# Designing a minibinder for a putative restriction endonuclease domain-containing protein

Our target is a putative restriction endonuclease domain-containing protein from Terriglobia.

Target sequence: MATPAIVPLEEYLRTTYEPDMEYVDGQLVERHVGEYFHSRMQSLTGGVLGQREQERGFRGFIAQRVHVNDEPRYRIPDLCVKALPHEATPVLVRPDLVIEIVSPDDTIPEMLAKVGEYLAAGIPHIWVIDPYQRTVAEADRKGMRRCASGVAETDLVGAVDFNALFARLGQRPG

Starting binder, 78 residues: MKKLSASEFLAEVEEGEPIGEEDLLKILKEEIEKLEKKMKEEGDISEEDKEYLRLAKEAYDSIKAGGFGFIDPDEEER

Modelled complex:
Amino acid sequence: MATPAIVPLEEYLRTTYEPDMEYVDGQLVERHVGEYFHSRMQSLTGGVLGQREQERGFRGFIAQRVHVNDEPRYRIPDLCVKALPHEATPVLVRPDLVIEIVSPDDTIPEMLAKVGEYLAAGIPHIWVIDPYQRTVAEADRKGMRRCASGVAETDLVGAVDFNALFARLGQRPG
Amino acid sequence: MKKLSASEFLAEVEEGEPIGEEDLLKILKEEIEKLEKKMKEEGDISEEDKEYLRLAKEAYDSIKAGGFGFIDPDEEER
């Protein structure tokens, strides 16, 4: 839900919000509240990326602000990855991979708007992970496809077997 | 009007062939047309539906700008 007030960009960039806020056309947009499976998947995926950083020459990020366009727009993907070398900056530009983890309330327009924004910003790979339906999809300039094997892959981070990670989530609480 | 779930969409995406720009734009256009027709016929729509319509239009523009090219069956990397 966006706030009614216009926030100057300089203020947004200097401010840490609770909850995390994206910046869309001068307005703050609150992210959906994460659930157990969302949070677990974020943690598990971050762990896989963290184990590979040294060997493969990248850095993984959780909930990092990404400058998407000059309208301006800033998004906060669940995870992203950027190859070394790069400078430590408060905001990333053009990460090499963005990973979005779906929440039950996410809609197709919300998801596709972000995928389109990331691709237009020059981000070559977007993974969309659903820990509830236990599906994996990849998006790039060729389109969007489901990975029936549960494996998503880029040259930079290698292959990640999300079915193995889904198995660690256990059963949905009843 | 019931919002289409990203989760349900992803579960139904076929593995073999990617959904490209043209198909994604068609899905979004159909959602936009449904809500615009509802607003015209009923005179207004809920605030929730207005936000969904705004997001659908934004997604449409975003996908069109995102550089989903025509899918070339001979291309192996992008």

Every structure and outcome here is a computed prediction, and none has been checked by experiment.

## 1. Candidate p.Ile19Val

We begin in a binder loop, where Ile19 makes a backbone hydrogen bond with the target's Met144. With valine there, computed binding holds steady. The bond survives, as we might expect when only the side chain shrinks, though the binder's Ile71 lets go of target Lys142. The starting sequence remains our working design.

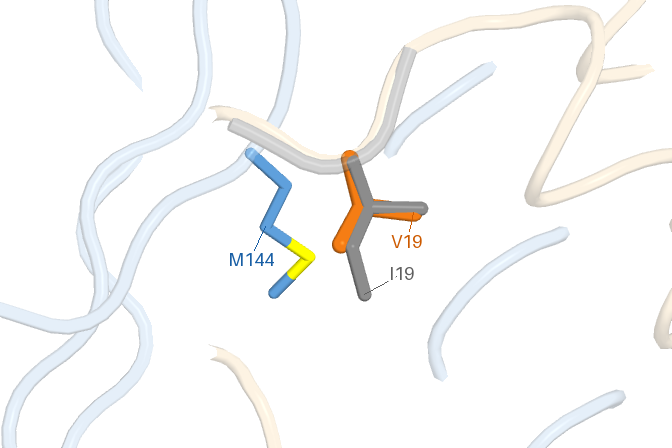
The p.Ile19Val substitution beside target Met144, with the old side chain in gray, the new one in orange and target residues in blue. In every panel, a dashed line is a polar contact in that particular model; some don't hold up in repeat predictions, and the text doesn't count them.

## 2. Candidate p.Ser7Ala/p.Phe9Ile/p.Leu55Ala

In the binder's first helix, Ser7 hydrogen-bonds to target Asp130, and Phe9 rests against Ile108 and Met111. Leu55, in the third helix, meets target Glu110.

Computed binding goes down, and we discard the candidate. No reliable pose emerges. Losing a hydroxyl and trimming hydrophobic side chains could each hurt, but we cannot separate them.

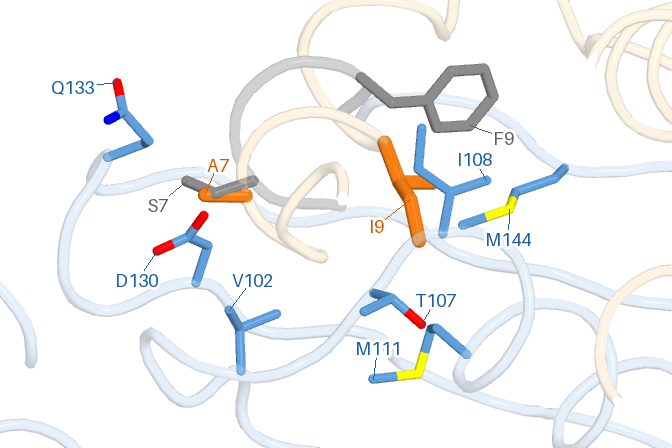
The p.Ser7Ala and p.Phe9Ile substitutions, with target Ile108, Met111 and Asp130.

## 3. Candidate p.Leu28Arg/p.Phe68Leu/p.Glu75Arg

Leu28, in the second helix, lies against the target's Pro109 and Leu112. Phe68, in a loop, covers target Leu119 and Gly143, while Glu75, in the binder's tail, has no lasting partner.

Here computed binding falls sharply, so we keep none of these. The binder's placement becomes uncertain. A charge on a hydrophobic patch is one plausible cause, and the loss of the aromatic ring is another.

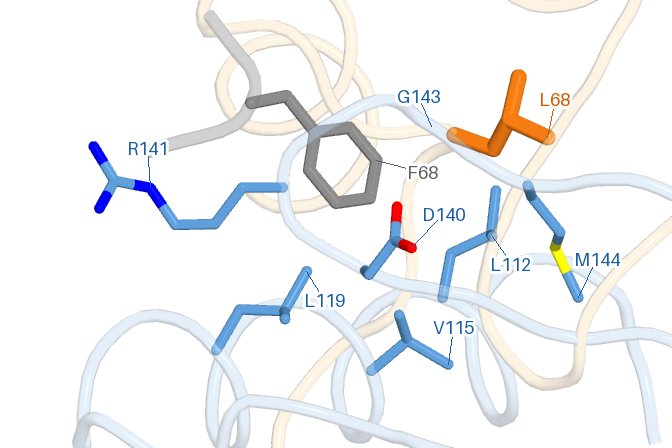
The p.Phe68Leu substitution laid onto the earlier design's pose, near target Leu112, Leu119 and Gly143.

## 4. Candidate p.Glu77Val

Further along the tail, Glu77 makes no consistent contact with the target. Replacing it leaves computed binding about where it was. Valine grazes target Pro124, His125 and Arg141, while the binder's Gly69 loses its backbone bond to Arg141. The tail seems to offer little grip, and the working design stands.

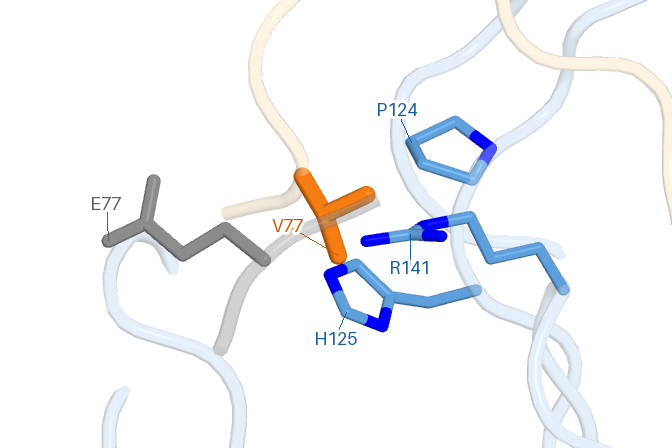
The p.Glu77Val substitution near target Pro124, His125 and Arg141, with the old binder laid onto the new pose.

## 5. Candidate p.Lys3Ser

At the opposite end, Lys3 only brushes the target's Thr107. We see no real change in computed binding, and we keep lysine.

Serine finds no regular partner. Elsewhere, the binder's Phe9 and Ile19 pick up target Met144, while its Glu58 loses a salt bridge to Arg73. These shifts may simply cancel.

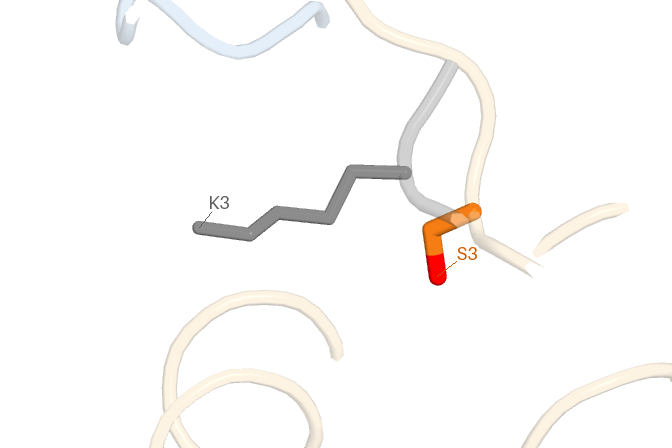
The p.Lys3Ser substitution, with the old binder laid onto the new pose and no target residue close enough to draw.

## 6. Candidate p.Gly66Ala

Now we move to the end of the third helix, where Gly66 sits just within reach of Gly116, Leu119 and Ala120 on a target helix.

Computed binding goes up by a wide margin, and this becomes the working design. Alanine's methyl group settles against target Gly116 and Leu119. A glycine on the target leaves a hollow that a methyl can plausibly fill. Alanine also favors a helix more than glycine does, which may steady this end of the binder.

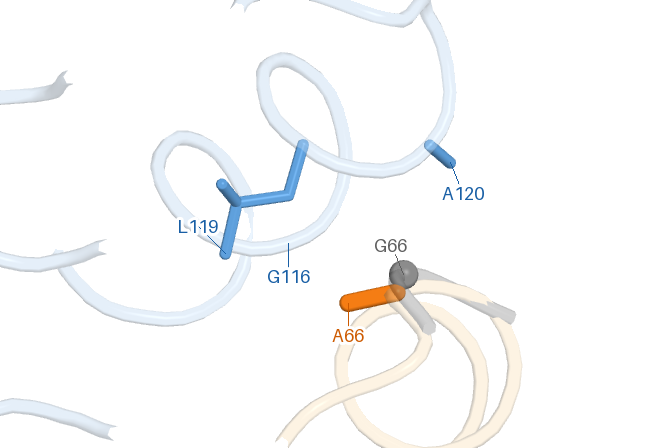
The p.Gly66Ala substitution facing target Gly116, Leu119 and Ala120.

## 7. Candidate p.Ala11Gln/p.Phe68Tyr

Ala11, in the first helix, uses its backbone to hydrogen-bond with target Arg146. Phe68 now contacts the target's Leu119, Arg141 and Gly143.

The result is a steep drop in computed binding, and both substitutions are dropped. Gln11 leans on target Gln133, while Tyr68 holds no stable contact. Perhaps the ring's site has no room for a hydroxyl, although the glutamine could share the blame.

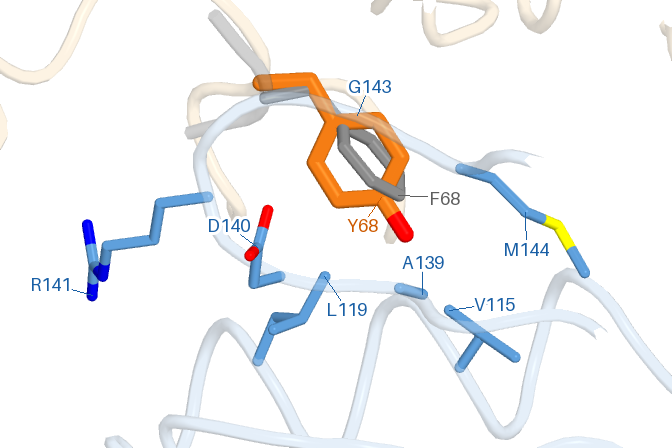
The p.Phe68Tyr substitution among target Leu119, Arg141 and Gly143.

## 8. Candidate p.Glu58Gly/p.Ala66Gly/p.Ile71Thr

Glu58, in the third helix, forms salt bridges with target Arg73 and Arg75, despite the like charge of Glu117 nearby. Ala66 sits against target Gly116 and Leu119, and Ile71, in a loop, now has no settled contact.

Computed binding goes down heavily, and we stay with the working design. None of the new residues engages the target, and the binder's Ala59 and Ser62 lose contacts too. The added glycines probably loosen the helix, besides removing its charge pairing and the useful methyl.

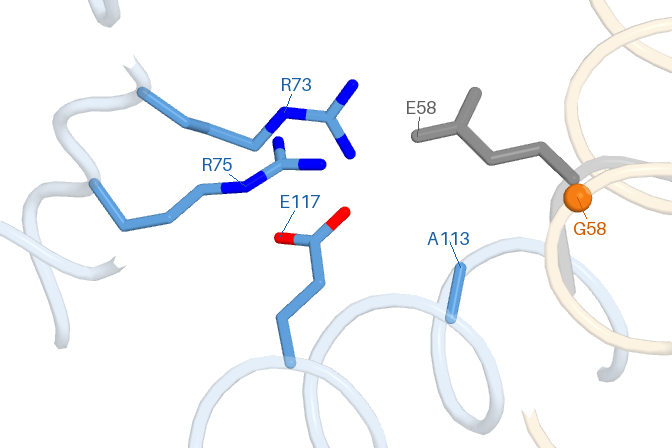
The p.Glu58Gly substitution, with target Arg73, Arg75, Ala113 and Glu117.

## 9. Candidate p.Glu8Asp/p.Ile19Val

Glu8, in the first helix, has no dependable partner. Ile19 bonds to target Met144 through its backbone and now also rests against it.

This pair raises computed binding, and we carry both forward. Asp8 hydrogen-bonds to target Gln133, as does the binder's neighboring Ser7. Val19 keeps only the backbone bond. Since valine alone was neutral in an earlier background, the shorter acid is the likelier contributor, perhaps because it holds its carboxylate in a better position.

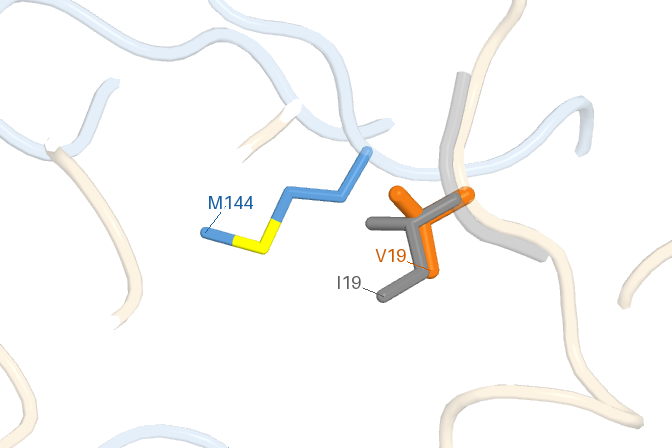
The p.Ile19Val substitution next to target Met144.

## 10. Candidate p.Glu58Gly/p.Ala66Gly

We return to the third helix, to Glu58, paired with target Arg73 and Arg75, and Ala66, against Gly116 and Leu119. This time Ile71 stays.

Down goes computed binding, and by a lot, so the candidate is set aside. Both glycines lose touch with the target, and the binder's Phe68 slips off Arg141. The pair is damaging without any change at position 71. Given candidate 6, losing Ala66 may explain much of this, which leaves Glu58's own share unknown.

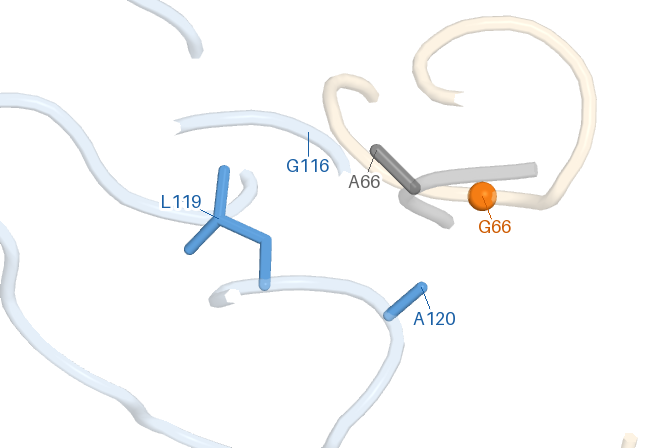
The p.Ala66Gly substitution opposite target Gly116, Leu119 and Ala120.

## 11. Candidate p.Ser5Lys

Ser5, just before the first helix, skims the target's Asp106 and Ile108. Computed binding is essentially unmoved, and serine stays.

Lysine does form a salt bridge with target Asp105, but the binder's Ser7 loses its bond to Asp130. That may be an even trade, and exposed salt bridges often add little because water competes for both charges.

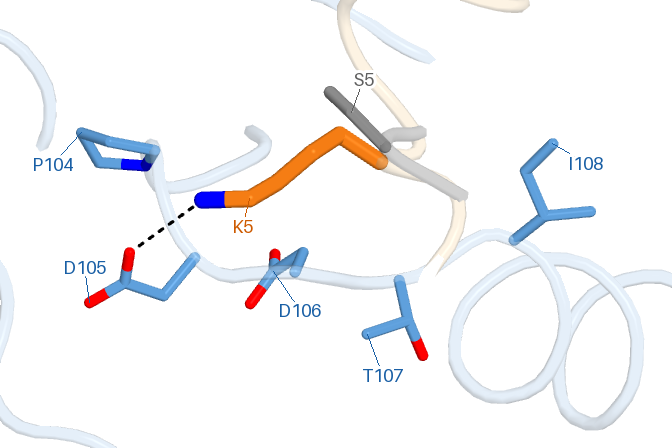
The p.Ser5Lys substitution beside target Asp105, Asp106 and Ile108.

## 12. Candidate p.Ser7Thr/p.Glu14Tyr/p.Leu24Arg

Ser7 hydrogen-bonds to target Asp130 and Gln133. Glu14, in a loop, lightly touches target Arg145 and Arg146, and Leu24, in the second helix, lies on Leu112.

We get a large fall in computed binding and leave all three behind. There is no trustworthy pose to inspect. As in candidate 3, an arginine replaces a leucine facing target Leu112, which suggests that charge is unwelcome there, though neither candidate tests it alone.

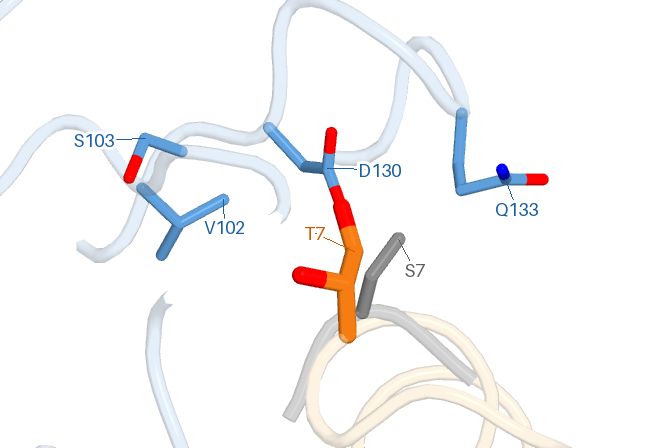
The p.Ser7Thr substitution near target Asp130 and Gln133.

## 13. Candidate p.Ser5Lys/p.Val13Leu/p.Pro18Tyr

Ser5 lies at the fringe of target Asp106 and Ile108. The other positions are in the binder loop that follows a target strand: Val13 contacts Arg145 and Arg146, and Pro18 contacts Lys142, Gly143 and Arg145.

Computed binding goes up, giving us a new working design with all three. Tyr18 stretches along target residues 142 to 145 and hydrogen-bonds to Lys142 and Arg145. Leu13 keeps valine's partners, and the binder's Glu14 gains a backbone bond with Arg146. Lys5 makes only glancing contact and was neutral alone, so the gain probably comes from the loop, though we cannot divide it between leucine and tyrosine.

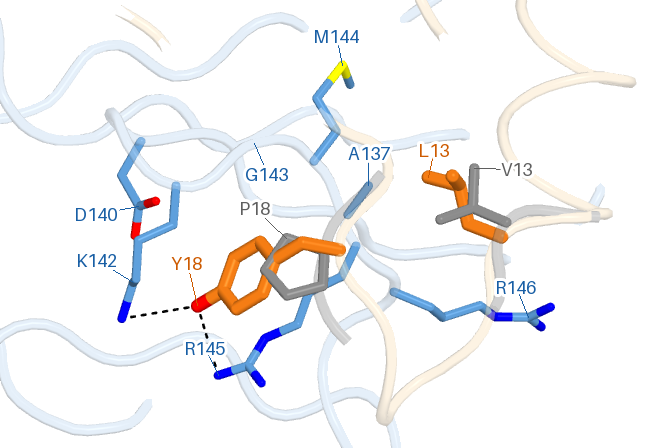
The p.Val13Leu and p.Pro18Tyr substitutions along target Lys142, Gly143, Met144, Arg145 and Arg146.

## 14. Candidate p.Ala56Met

In the third helix, Ala56 sits against the target's Pro109. Methionine makes little difference to computed binding, and we retain alanine.

The longer side chain still meets only Pro109. The binder's Leu55 joins it there, but its Ile27, Glu58 and Ala59 each give up a contact. Extra bulk seems to find nothing more to fill.

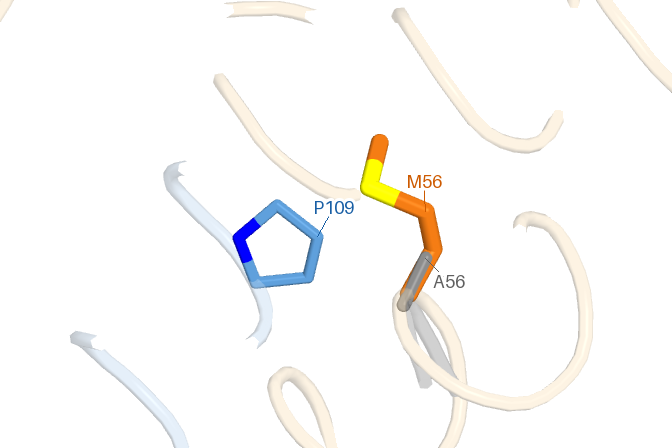
The p.Ala56Met substitution against target Pro109.

## 15. Candidate p.Leu13Asp

Leu13, in the binder's loop, lies against target Arg145 and Arg146. With aspartate in its place, computed binding plunges, so leucine stays.

Asp13 touches only Arg146 and forms no salt bridge, while the binder's Ser7 and Asp8 both lose target Gln133. Nearby arginines do not guarantee a home for an acid. Valine and leucine both fit here, probably by covering the hydrocarbon stretches of those arginine side chains.

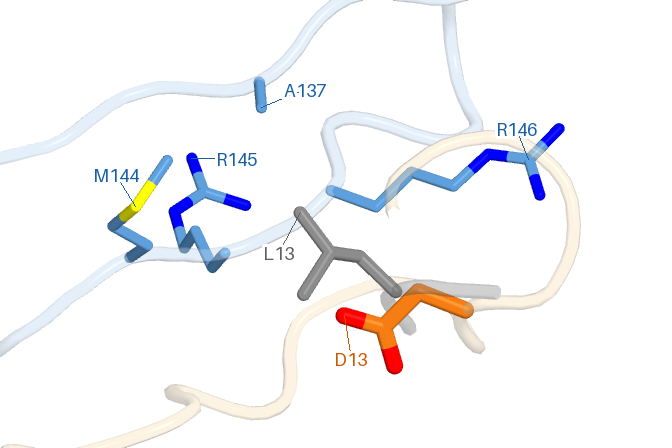
The p.Leu13Asp substitution beside target Arg145 and Arg146.

## 16. Candidate p.Lys5Ile/p.Tyr18Phe/p.Leu24Ile

Lys5 hovers by the target's residues 104 to 108. Tyr18 lies along the target strand, hydrogen-bonding to Lys142 and Arg145, and Leu24 meets target Leu112.

Computed binding goes down markedly, and the working design is unchanged. Both isoleucines keep their predecessors' contacts, but Phe18 loses the hydrogen bonds and its contact with target Met144. The binder's Glu14 also loses its backbone bond to Arg146. The missing hydroxyl is a natural suspect, though isoleucine's branching could also disturb the second helix.

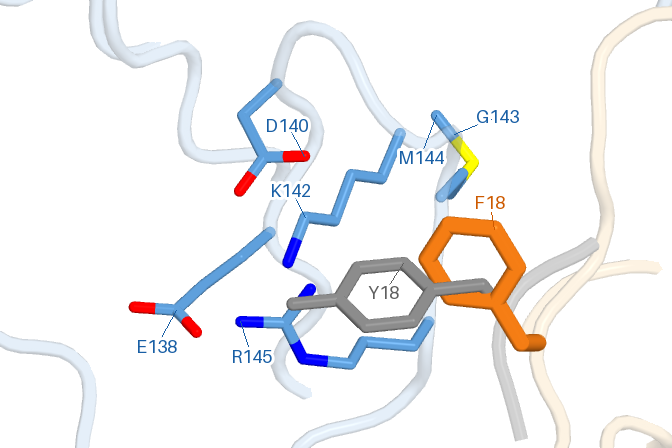
The p.Tyr18Phe substitution, with target Lys142, Gly143, Met144 and Arg145.

## What this target wants from a binder

The best design is candidate 13, carrying p.Ser5Lys/p.Glu8Asp/p.Val13Leu/p.Pro18Tyr/p.Ile19Val/p.Gly66Ala. Its computed binding is far above the start's, and its interface is predicted with confidence.

Final sequence: MKKLKASDFLAELEEGEYVGEEDLLKILKEEIEKLEKKMKEEGDISEEDKEYLRLAKEAYDSIKAAGFGFIDPDEEER

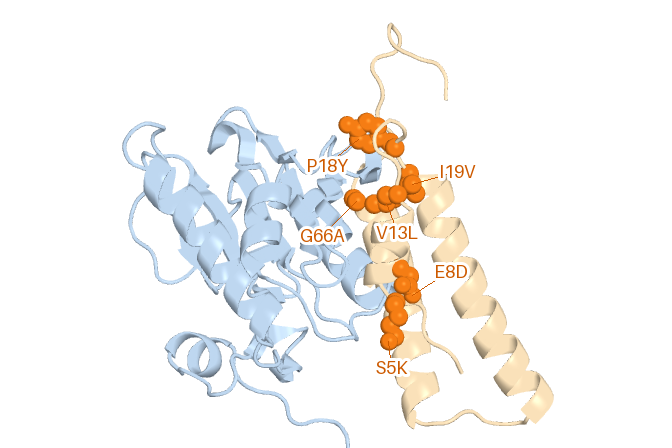
The whole final complex, with the target in pale blue, the binder in pale orange and the side chains that differ from the start as orange spheres.

The predictions favor a close, largely hydrophobic fit around the target helix from Ile108 to Ala120. The binder supplies it with Phe9, Leu10, Leu24, Leu28, Ile63 and Phe68, and with small residues at 56, 59 and 66. Alanine at 66 is the clearest single gain.

Along the target strand from Lys142 to Arg146, they favor backbone hydrogen bonds from binder positions 14 and 19, a hydrophobic side chain at 13 and, less certainly, tyrosine at 18. Around the edges, the binder's Ser7 and Asp8 pair with target Gln133, and its Glu58 with Arg73 and Arg75.

They argue against glycine at 66 and an acid at 13. Arginine at 24 or 28 and replacements for Phe68 also look risky, although we saw those only in combination. Single substitutions near the binder's ends, and extra bulk at 56, leave computed binding much the same.